The target is an MSP domain-containing protein from Flavipsychrobacter stenotrophus.

Target sequence: MSNSIPQVKLANVDSAHTTFATILTNPRLTTGLPNCKVTEFTISFTIKDGKTFGPYPTHGNMLTDEQKIVLKNIRNEHVRILVERINIRCDEQDFQPKNIVLDF

Starting antibody Fv, numbered sequentially along each chain: VH: EVQLLESGPELVRLGASVKVSCKASGYTFTDNHMYWVKQSHGKSLEWIGYINPYDDRTSYNQKFKGKATLTVDKSSSTAFMHLNSLTSEDSAVYYCARDFKDPVSGKIDAYWGQGTSVTVSS VL: DIVMTQAAPSVPVTPGESVSISCRSSKSLDESDLVTYLYWFLQRPGQSPQLLIYRASNRASGVPDRFSGSGSGTAFTLRISKVEAEDVGVYYCMQDLTRQLTFGGGTKLDVK

A model of the two together, with the target as the first chain:
Amino acid sequence: MSNSIPQVKLANVDSAHTTFATILTNPRLTTGLPNCKVTEFTISFTIKDGKTFGPYPTHGNMLTDEQKIVLKNIRNEHVRILVERINIRCDEQDFQPKNIVLDF
Amino acid sequence: EVQLLESGPELVRLGASVKVSCKASGYTFTDNHMYWVKQSHGKSLEWIGYINPYDDRTSYNQKFKGKATLTVDKSSSTAFMHLNSLTSEDSAVYYCARDFKDPVSGKIDAYWGQGTSVTVSS
Amino acid sequence: DIVMTQAAPSVPVTPGESVSISCRSSKSLDESDLVTYLYWFLQRPGQSPQLLIYRASNRASGVPDRFSGSGSGTAFTLRISKVEAEDVGVYYCMQDLTRQLTFGGGTKLDVK
Repeated sequence: MSNSIPQVKLANVDSAHTTFATILTNPRLTTGLPNCKVTEFTISFTIKDGKTFGPYPTHGNMLTDEQKIVLKNIRNEHVRILVERINIRCDEQDFQPKNIVLDF
Repeated sequence: EVQLLESGPELVRLGASVKVSCKASGYTFTDNHMYWVKQSHGKSLEWIGYINPYDDRTSYNQKFKGKATLTVDKSSSTAFMHLNSLTSEDSAVYYCARDFKDPVSGKIDAYWGQGTSVTVSS
Repeated sequence: DIVMTQAAPSVPVTPGESVSISCRSSKSLDESDLVTYLYWFLQRPGQSPQLLIYRASNRASGVPDRFSGSGSGTAFTLRISKVEAEDVGVYYCMQDLTRQLTFGGGTKLDVK
């Protein structure tokens, strides 16, 4: 299984390091392919002291309002964002891309 | 309180079919995947597949493709597993299990049904 | 498929002793060095499986401190300090790296 699965990005970020503002401005997962869409994901936020918020199973491709509120409340922390259990659907087929890890 | 209540024991003939139910309560049924697991007598656990009640998307262990069919009825918060063309190797206890629900504390619970015994007789 | 191996099918124990149960996977269960998709379950006689440890080292809700998990990569250990009578049962490791779940063969805690 070495086939290339479509890449998924949170907030269209290409690097592992970003900002709170970048995430909140575009709080969605995208594939970059018009025939593919993210149908579900699970997201968690971990701060420096090891406290983890989530994991939050989520339908669709958007952070929920509750998740954005959590993120806003910890915006001044060093935050690791983990996106896991991602499903994308491309032309009626499902694929499970790699986890996404971002810091801010 | 989260509960998963499975249907009662089944005694079925070779070649027949059986449908096991798993009624969920104490949470929003569509928030979590439902997993099905087989345990043959004196043996380990085998994953059969899961269903996402939100969109009916399924995923199966290759071993059980064509044998098991997973469905849900959202109106009754019930998941179903249908087994066809039964053989003696299908005699087992079958569990439903819910995946992780987002607890405020960040700790994870898993919830299992009580198990449904299926006995296939000739 | 990822093969999960519990080499010991049974471990004898005297109440009050500590015991370790080993599990190996055929492939690393670490994802990007952040998450290890290894889980431990206890199945007591006549009962459904119960989650003890998730993601290698985290206790599930209500699980006593005497249970601890450790390990990464392909080698994992469940430790039970000061075994109690209620700890009798079969312990299974499970991986969920690929959403194609596989279980170890189980290790029975055999109370003497």

All structures and binding effects here are computed, not measured.

## Heavy Lys101 to Tyr

In complex with the target, heavy Lys101 to Tyr is predicted to enhance affinity. Lys101, in CDR-H3, makes no lasting contact, whereas the tyrosine rests against target Pro55 and Pro57. Heavy Pro103 also reaches Pro57, while heavy Phe100 leaves Pro55. Aromatic rings pair well with prolines, which may explain the gain. This design becomes the running best.

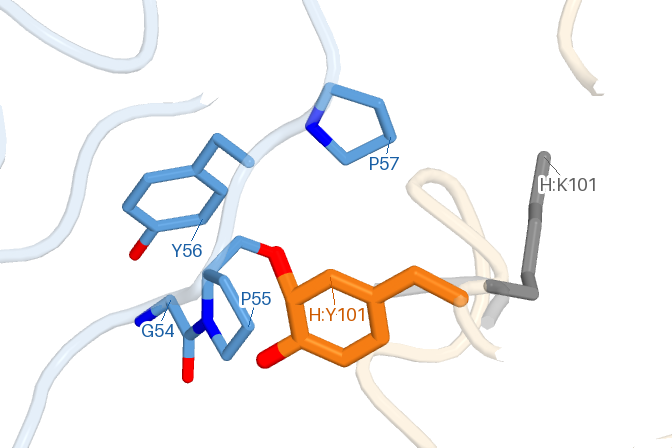
Heavy Lys101 (old side chain, gray) to Tyr (new, orange), with target Gly54, Pro55, Tyr56 and Pro57 in blue. Only one of the repeated predictions is pictured each time, with dashes for its possible hydrogen bonds; only those that persist from model to model count as bonds in the text.

## Heavy Asn52 to Tyr

As far as predicted binding goes, heavy Asn52 to Tyr is neutral. This CDR-H2 position trades a hydrogen bond to target Glu40 for packing against it, and the backbone of heavy Thr30 loses its hydrogen bond to target His59. The new packing may offset those losses. Asn52 stays.

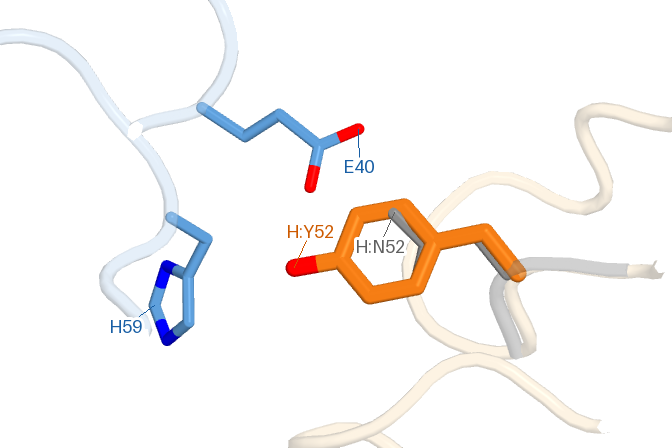
Heavy Asn52 to Tyr, with target Glu40 and His59.

## Heavy Asn52 to Leu

Heavy Asn52 to Leu presumably leaves the binder on par with the running best. Leucine cannot hydrogen-bond to target Glu40 and leans on target His59 instead. Both replacements suggest that packing can stand in for the bond, but neither is kept.

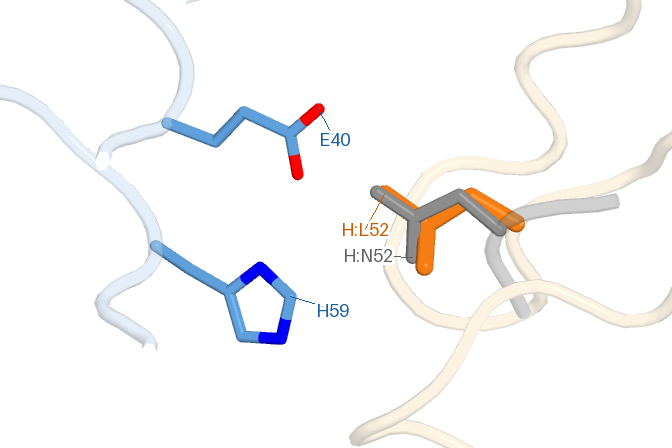
Heavy Asn52 to Leu, with target Glu40 and His59.

## Light Asp96 to Trp

Light Asp96 to Trp likely leaves complex formation about unchanged. The CDR-L3 aspartate forms a salt bridge with target Arg85; tryptophan lies against that arginine and hydrogen-bonds to it through the backbone. Light Asp33 gains a salt bridge to target Arg80, and light Tyr37 and Arg55 add packing with target Glu84 and Pro55, respectively. The gains and the loss seem to cancel, and Asp96 stays.

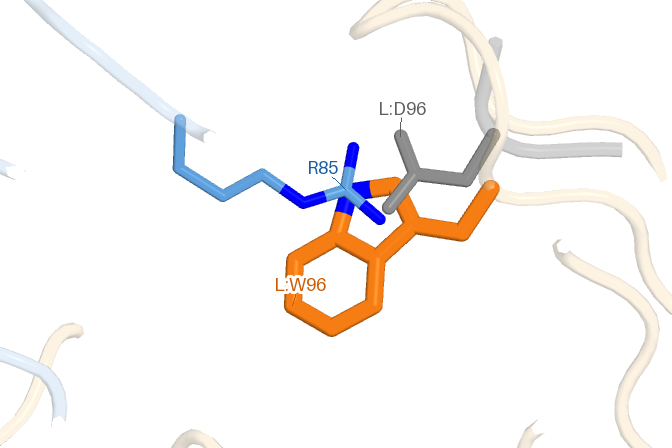
Light Asp96 to Trp, with target Arg85.

## Heavy Asp99 to Pro

In the heavy Asp99 to Pro variant, modelled recognition of the target is intact. Neither residue holds a contact from this CDR-H3 position, and heavy Pro103 slips off target Pro57 at no evident cost. Asp99 is retained.

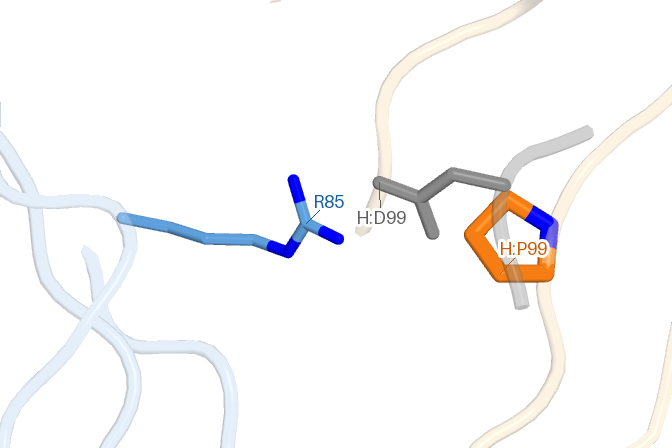
Heavy Asp99 to Pro, with target Arg85.

## Heavy Tyr54 to Lys

Heavy Tyr54 to Lys is predicted to reduce affinity sharply. The CDR-H2 tyrosine sits against target His59, and with lysine the complex cannot be modelled reliably, so the new contacts are unknown. A flexible, charged chain is plausibly a poor substitute for a flat ring beside histidine. Tyr54 stays.

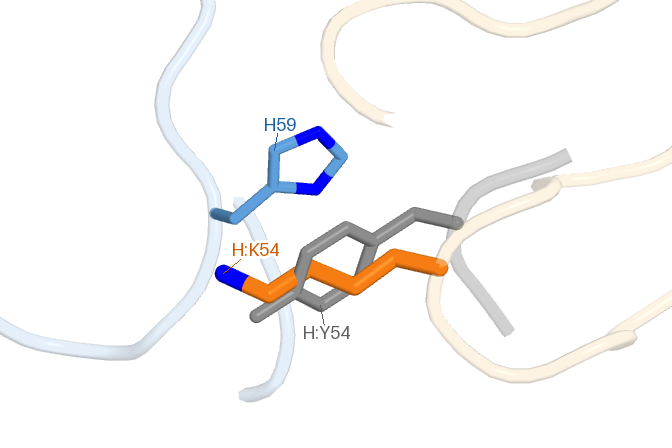
Heavy Tyr54 to Lys, with target His59.

## Heavy Asp31 to Asn and light Tyr37 to Trp

For computed binding, heavy Asp31 to Asn with light Tyr37 to Trp is highly detrimental. No dependable binding arrangement emerges. Asp31, in CDR-H1, only grazes target His59, while Tyr37, in CDR-L1, hydrogen-bonds to target Glu84 and Asn99. Tryptophan is bulkier and lacks the hydroxyl, making it the likelier cause, though the pair cannot be separated. Both are dropped.

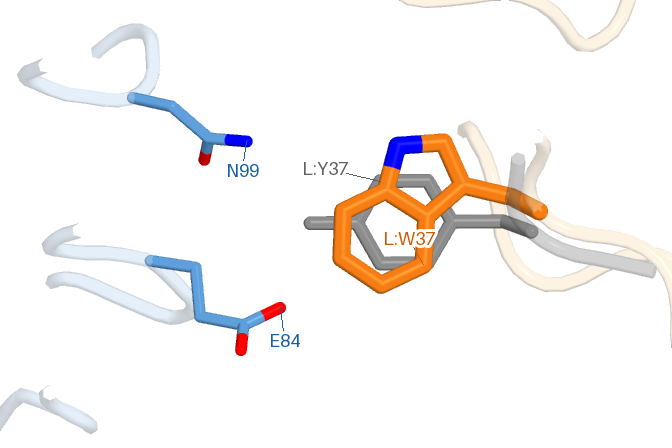
Light Tyr37 to Trp, laid onto the earlier design's pose, with target Glu84 and Asn99.

## Light Leu34 to Met

Light Leu34 to Met presumably gives a binder that matches the running best. Both CDR-L1 side chains nestle against target Arg80 and Val101, so either hydrophobic residue seems to serve. Leu34 remains.

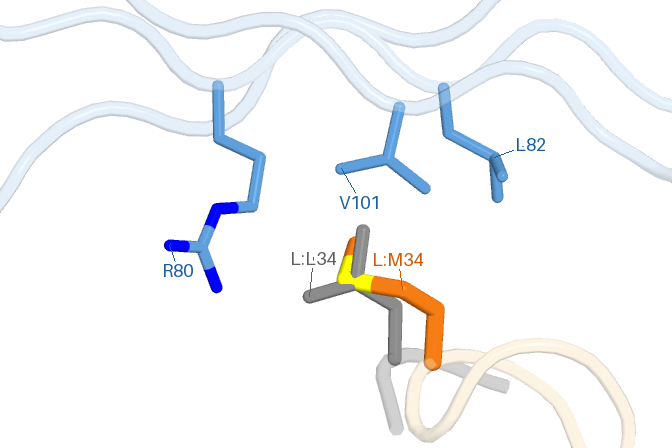
Light Leu34 to Met, with target Arg80, Leu82 and Val101.

## Light Gln100 to Pro

Light Gln100 to Pro likely favors complex formation. Neither residue engages the target from this CDR-L3 position. However, heavy Tyr101 now also contacts target Thr42 and Glu84, hydrogen-bonding to the latter, and light Arg99 stops pressing against the like-charged target Arg85. Proline restricts the backbone and may act indirectly by settling the neighboring loops. This design becomes the running best.

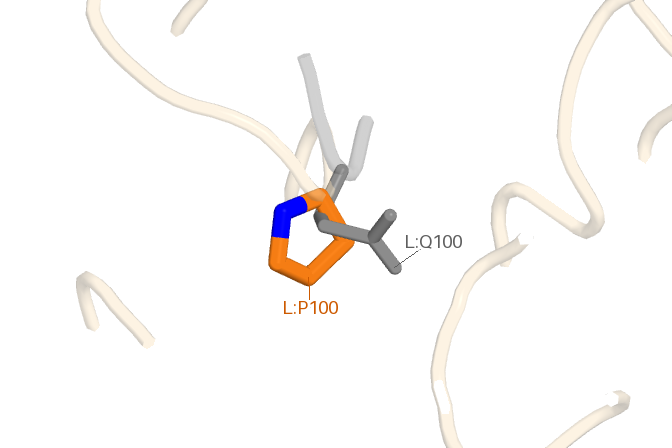
Light Gln100 to Pro, with no target residue close enough to draw.

## Light Asp33 to Lys and light Tyr37 to His

With light Asp33 to Lys and light Tyr37 to His, predicted recognition is much poorer. In CDR-L1, lysine removes the salt bridge to target Arg80 and brings a like charge, while the shorter histidine hardly reaches target Glu84 and Asn99, which tyrosine hydrogen-bonds. Light Leu34 also loses target Val101. New packing by light Glu31 on target Leu82 and light Ser32 on Val101 does not appear to compensate. Either substitution could be responsible, and neither is kept.

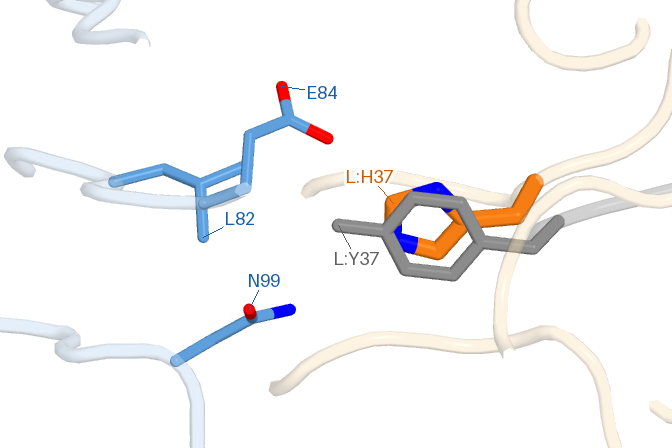
Light Tyr37 to His, with target Leu82, Glu84 and Asn99.

## Heavy Tyr54 to Asp

Heavy Tyr54 to Asp is an affinity-reducing change in the model. The short aspartate only brushes target His59, probably offering too little surface to replace the ring. Tyr54 stays.

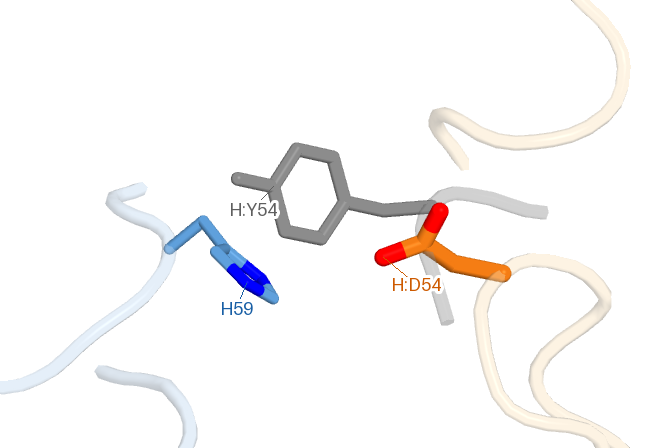
Heavy Tyr54 to Asp, with target His59.

## Heavy Val104 to Arg and heavy Asp109 to Glu

As far as predicted binding goes, heavy Val104 to Arg with heavy Asp109 to Glu is beneficial. Neither CDR-H3 position has a persistent target contact before or after, so the contacts do not explain the gain, and neither substitution can be credited alone. Both enter the running best.

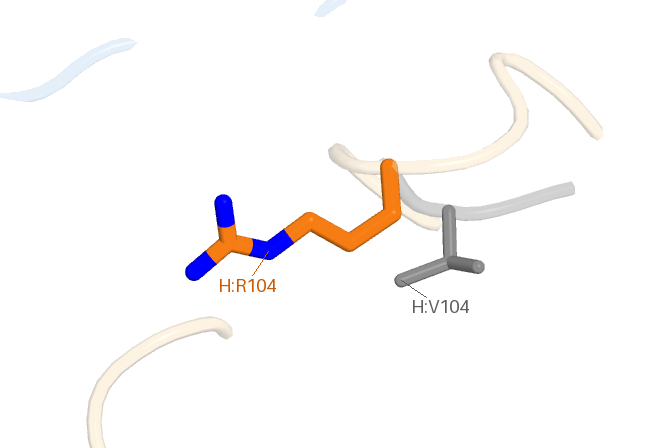
Heavy Val104 to Arg, with no target residue close enough to draw.

## Heavy Tyr101 to Asn

Heavy Tyr101 to Asn presumably makes the binder far inferior to the running best. Tyrosine spans target Thr42, Pro55, Pro57, Glu84 and Arg85 and hydrogen-bonds to Glu84; asparagine keeps only the prolines. Heavy Asp99 loses the salt bridge it has by now formed with Arg85, although light Asp96 gains a backbone hydrogen bond there. As with the original lysine, the ring's breadth and hydroxyl seem to be what is missing. Tyr101 stays.

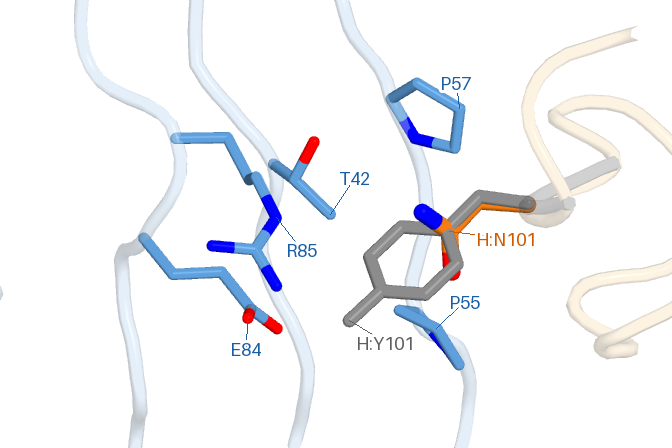
Heavy Tyr101 to Asn, with target Thr42, Pro55, Pro57, Glu84 and Arg85.

## Heavy Ser105 to Thr and light Ser32 to Gly

Heavy Ser105 to Thr with light Ser32 to Gly likely disfavors complex formation. Position 105, in CDR-H3, holds no contact either way. Glycine removes the hydrogen bond from Ser32 to target Arg80 and may loosen CDR-L1, a plausible but unisolated cause. Heavy Tyr35 gains a hydrogen bond to target Arg85, apparently not enough to compensate. Both substitutions are dropped.

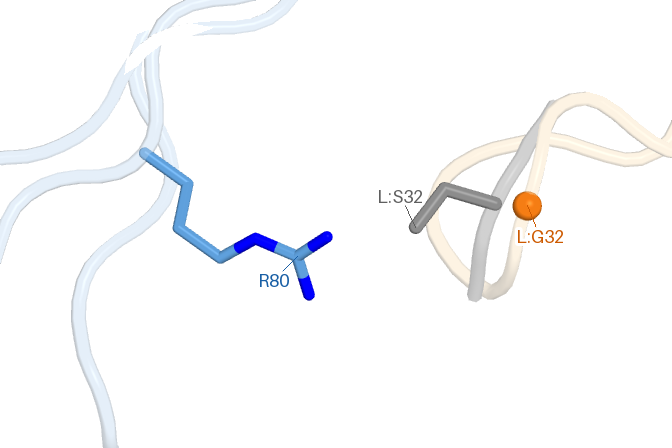
Light Ser32 to Gly, with target Arg80.

## Heavy Arg57 to Asn

In the heavy Arg57 to Asn variant, computed recognition is poorer. The CDR-H2 arginine forms a salt bridge with target Glu40, hydrogen-bonds to target Asn87 and lies along Asn87 and target Asp94. Asparagine offers only a hydrogen bond to target Arg89. Hydrogen bonds appear elsewhere, to target Arg85, Asn87 and Gln96, but this acidic patch seems to prefer a long, positive side chain. Arg57 stays.

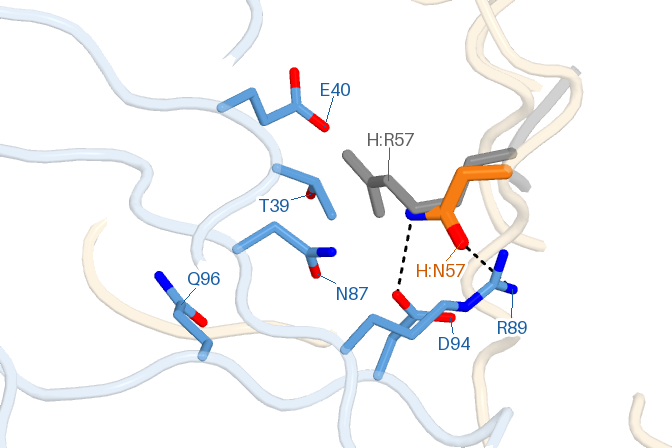
Heavy Arg57 to Asn, with target Glu40, Asn87, Arg89 and Asp94.

## Heavy Ser105 to Thr and light Arg99 to Gln

Heavy Ser105 to Thr with light Arg99 to Gln is predicted to be affinity-neutral. Position 105 again has no lasting contact. In CDR-L3, Arg99 only skims target Glu40 and Gln96, and glutamine skims Gln96, so little is at stake. The tolerance of Thr105 here points toward light Gly32 as the cause of the earlier loss. The running best is unchanged.

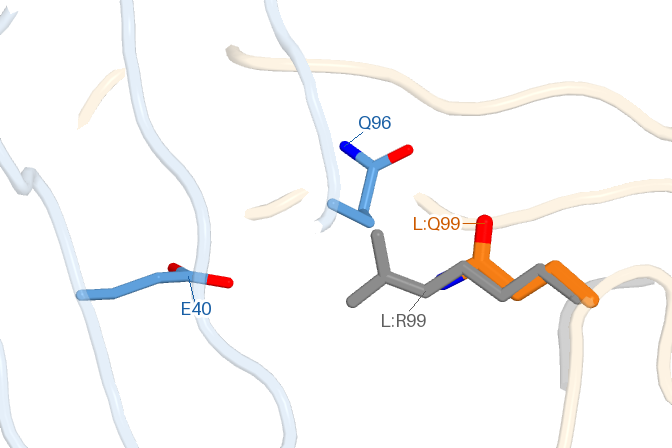
Light Arg99 to Gln, with target Glu40 and Gln96.

## Heavy Tyr54 to Arg

For modelled binding, heavy Tyr54 to Arg is detrimental. Arginine still lies against target His59, but heavy Thr30 loses its backbone hydrogen bond to that residue, while light Arg99 gains one to target Gln96. With lysine, aspartate and arginine all faring worse, His59 seems to prefer a neutral ring to either charge. Tyr54 stays.

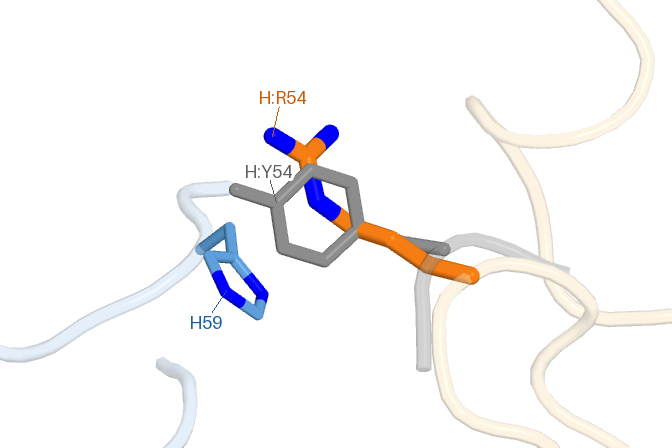
Heavy Tyr54 to Arg, with target His59.

## The overall best design

The best design carries heavy Lys101 to Tyr, Val104 to Arg and Asp109 to Glu, plus light Gln100 to Pro. It is predicted to bind far better than the start, with a confidently modelled interface.

Final sequence: VH: EVQLLESGPELVRLGASVKVSCKASGYTFTDNHMYWVKQSHGKSLEWIGYINPYDDRTSYNQKFKGKATLTVDKSSSTAFMHLNSLTSEDSAVYYCARDFYDPRSGKIEAYWGQGTSVTVSS VL: DIVMTQAAPSVPVTPGESVSISCRSSKSLDESDLVTYLYWFLQRPGQSPQLLIYRASNRASGVPDRFSGSGSGTAFTLRISKVEAEDVGVYYCMQDLTRPLTFGGGTKLDVK

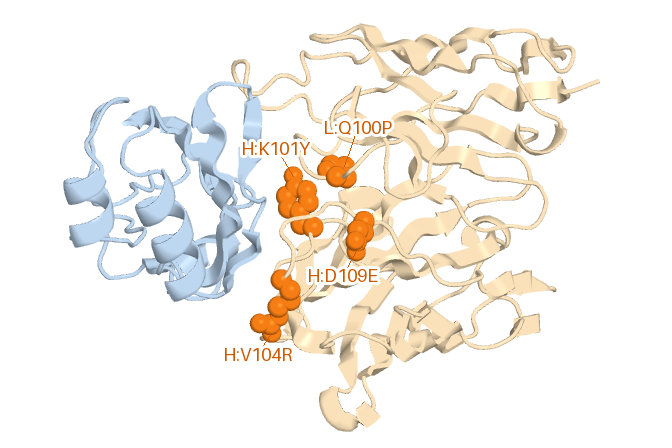
The final complex, with the target pale blue, the binder pale orange and side chains that differ from the start as orange spheres.

## What the target wants

On the heavy chain, the predictions favor tyrosine at 101, reaching from target Pro55 and Pro57 to Glu84; tyrosine at 54, against target His59; and arginine at 57, between target Glu40 and Asp94. They disfavor lysine or asparagine at 101, charge at 54 and asparagine at 57.

On the light chain, they favor keeping Tyr37 for target Glu84 and Asn99, and Ser32 and Asp33 for target Arg80, though these were only changed in paired substitutions. Position 34 accepts leucine or methionine beside target Val101. Salt bridges complete the modelled interface: light Arg55 with target Glu84, and heavy Asp99 and light Asp96 with target Arg85. Light 96 also tolerates tryptophan, and heavy 52 tyrosine or leucine.

Finally, the predictions favor light Pro100 and the heavy Arg104 and Glu109 pair, so loop positions without direct target contact also deserve attention.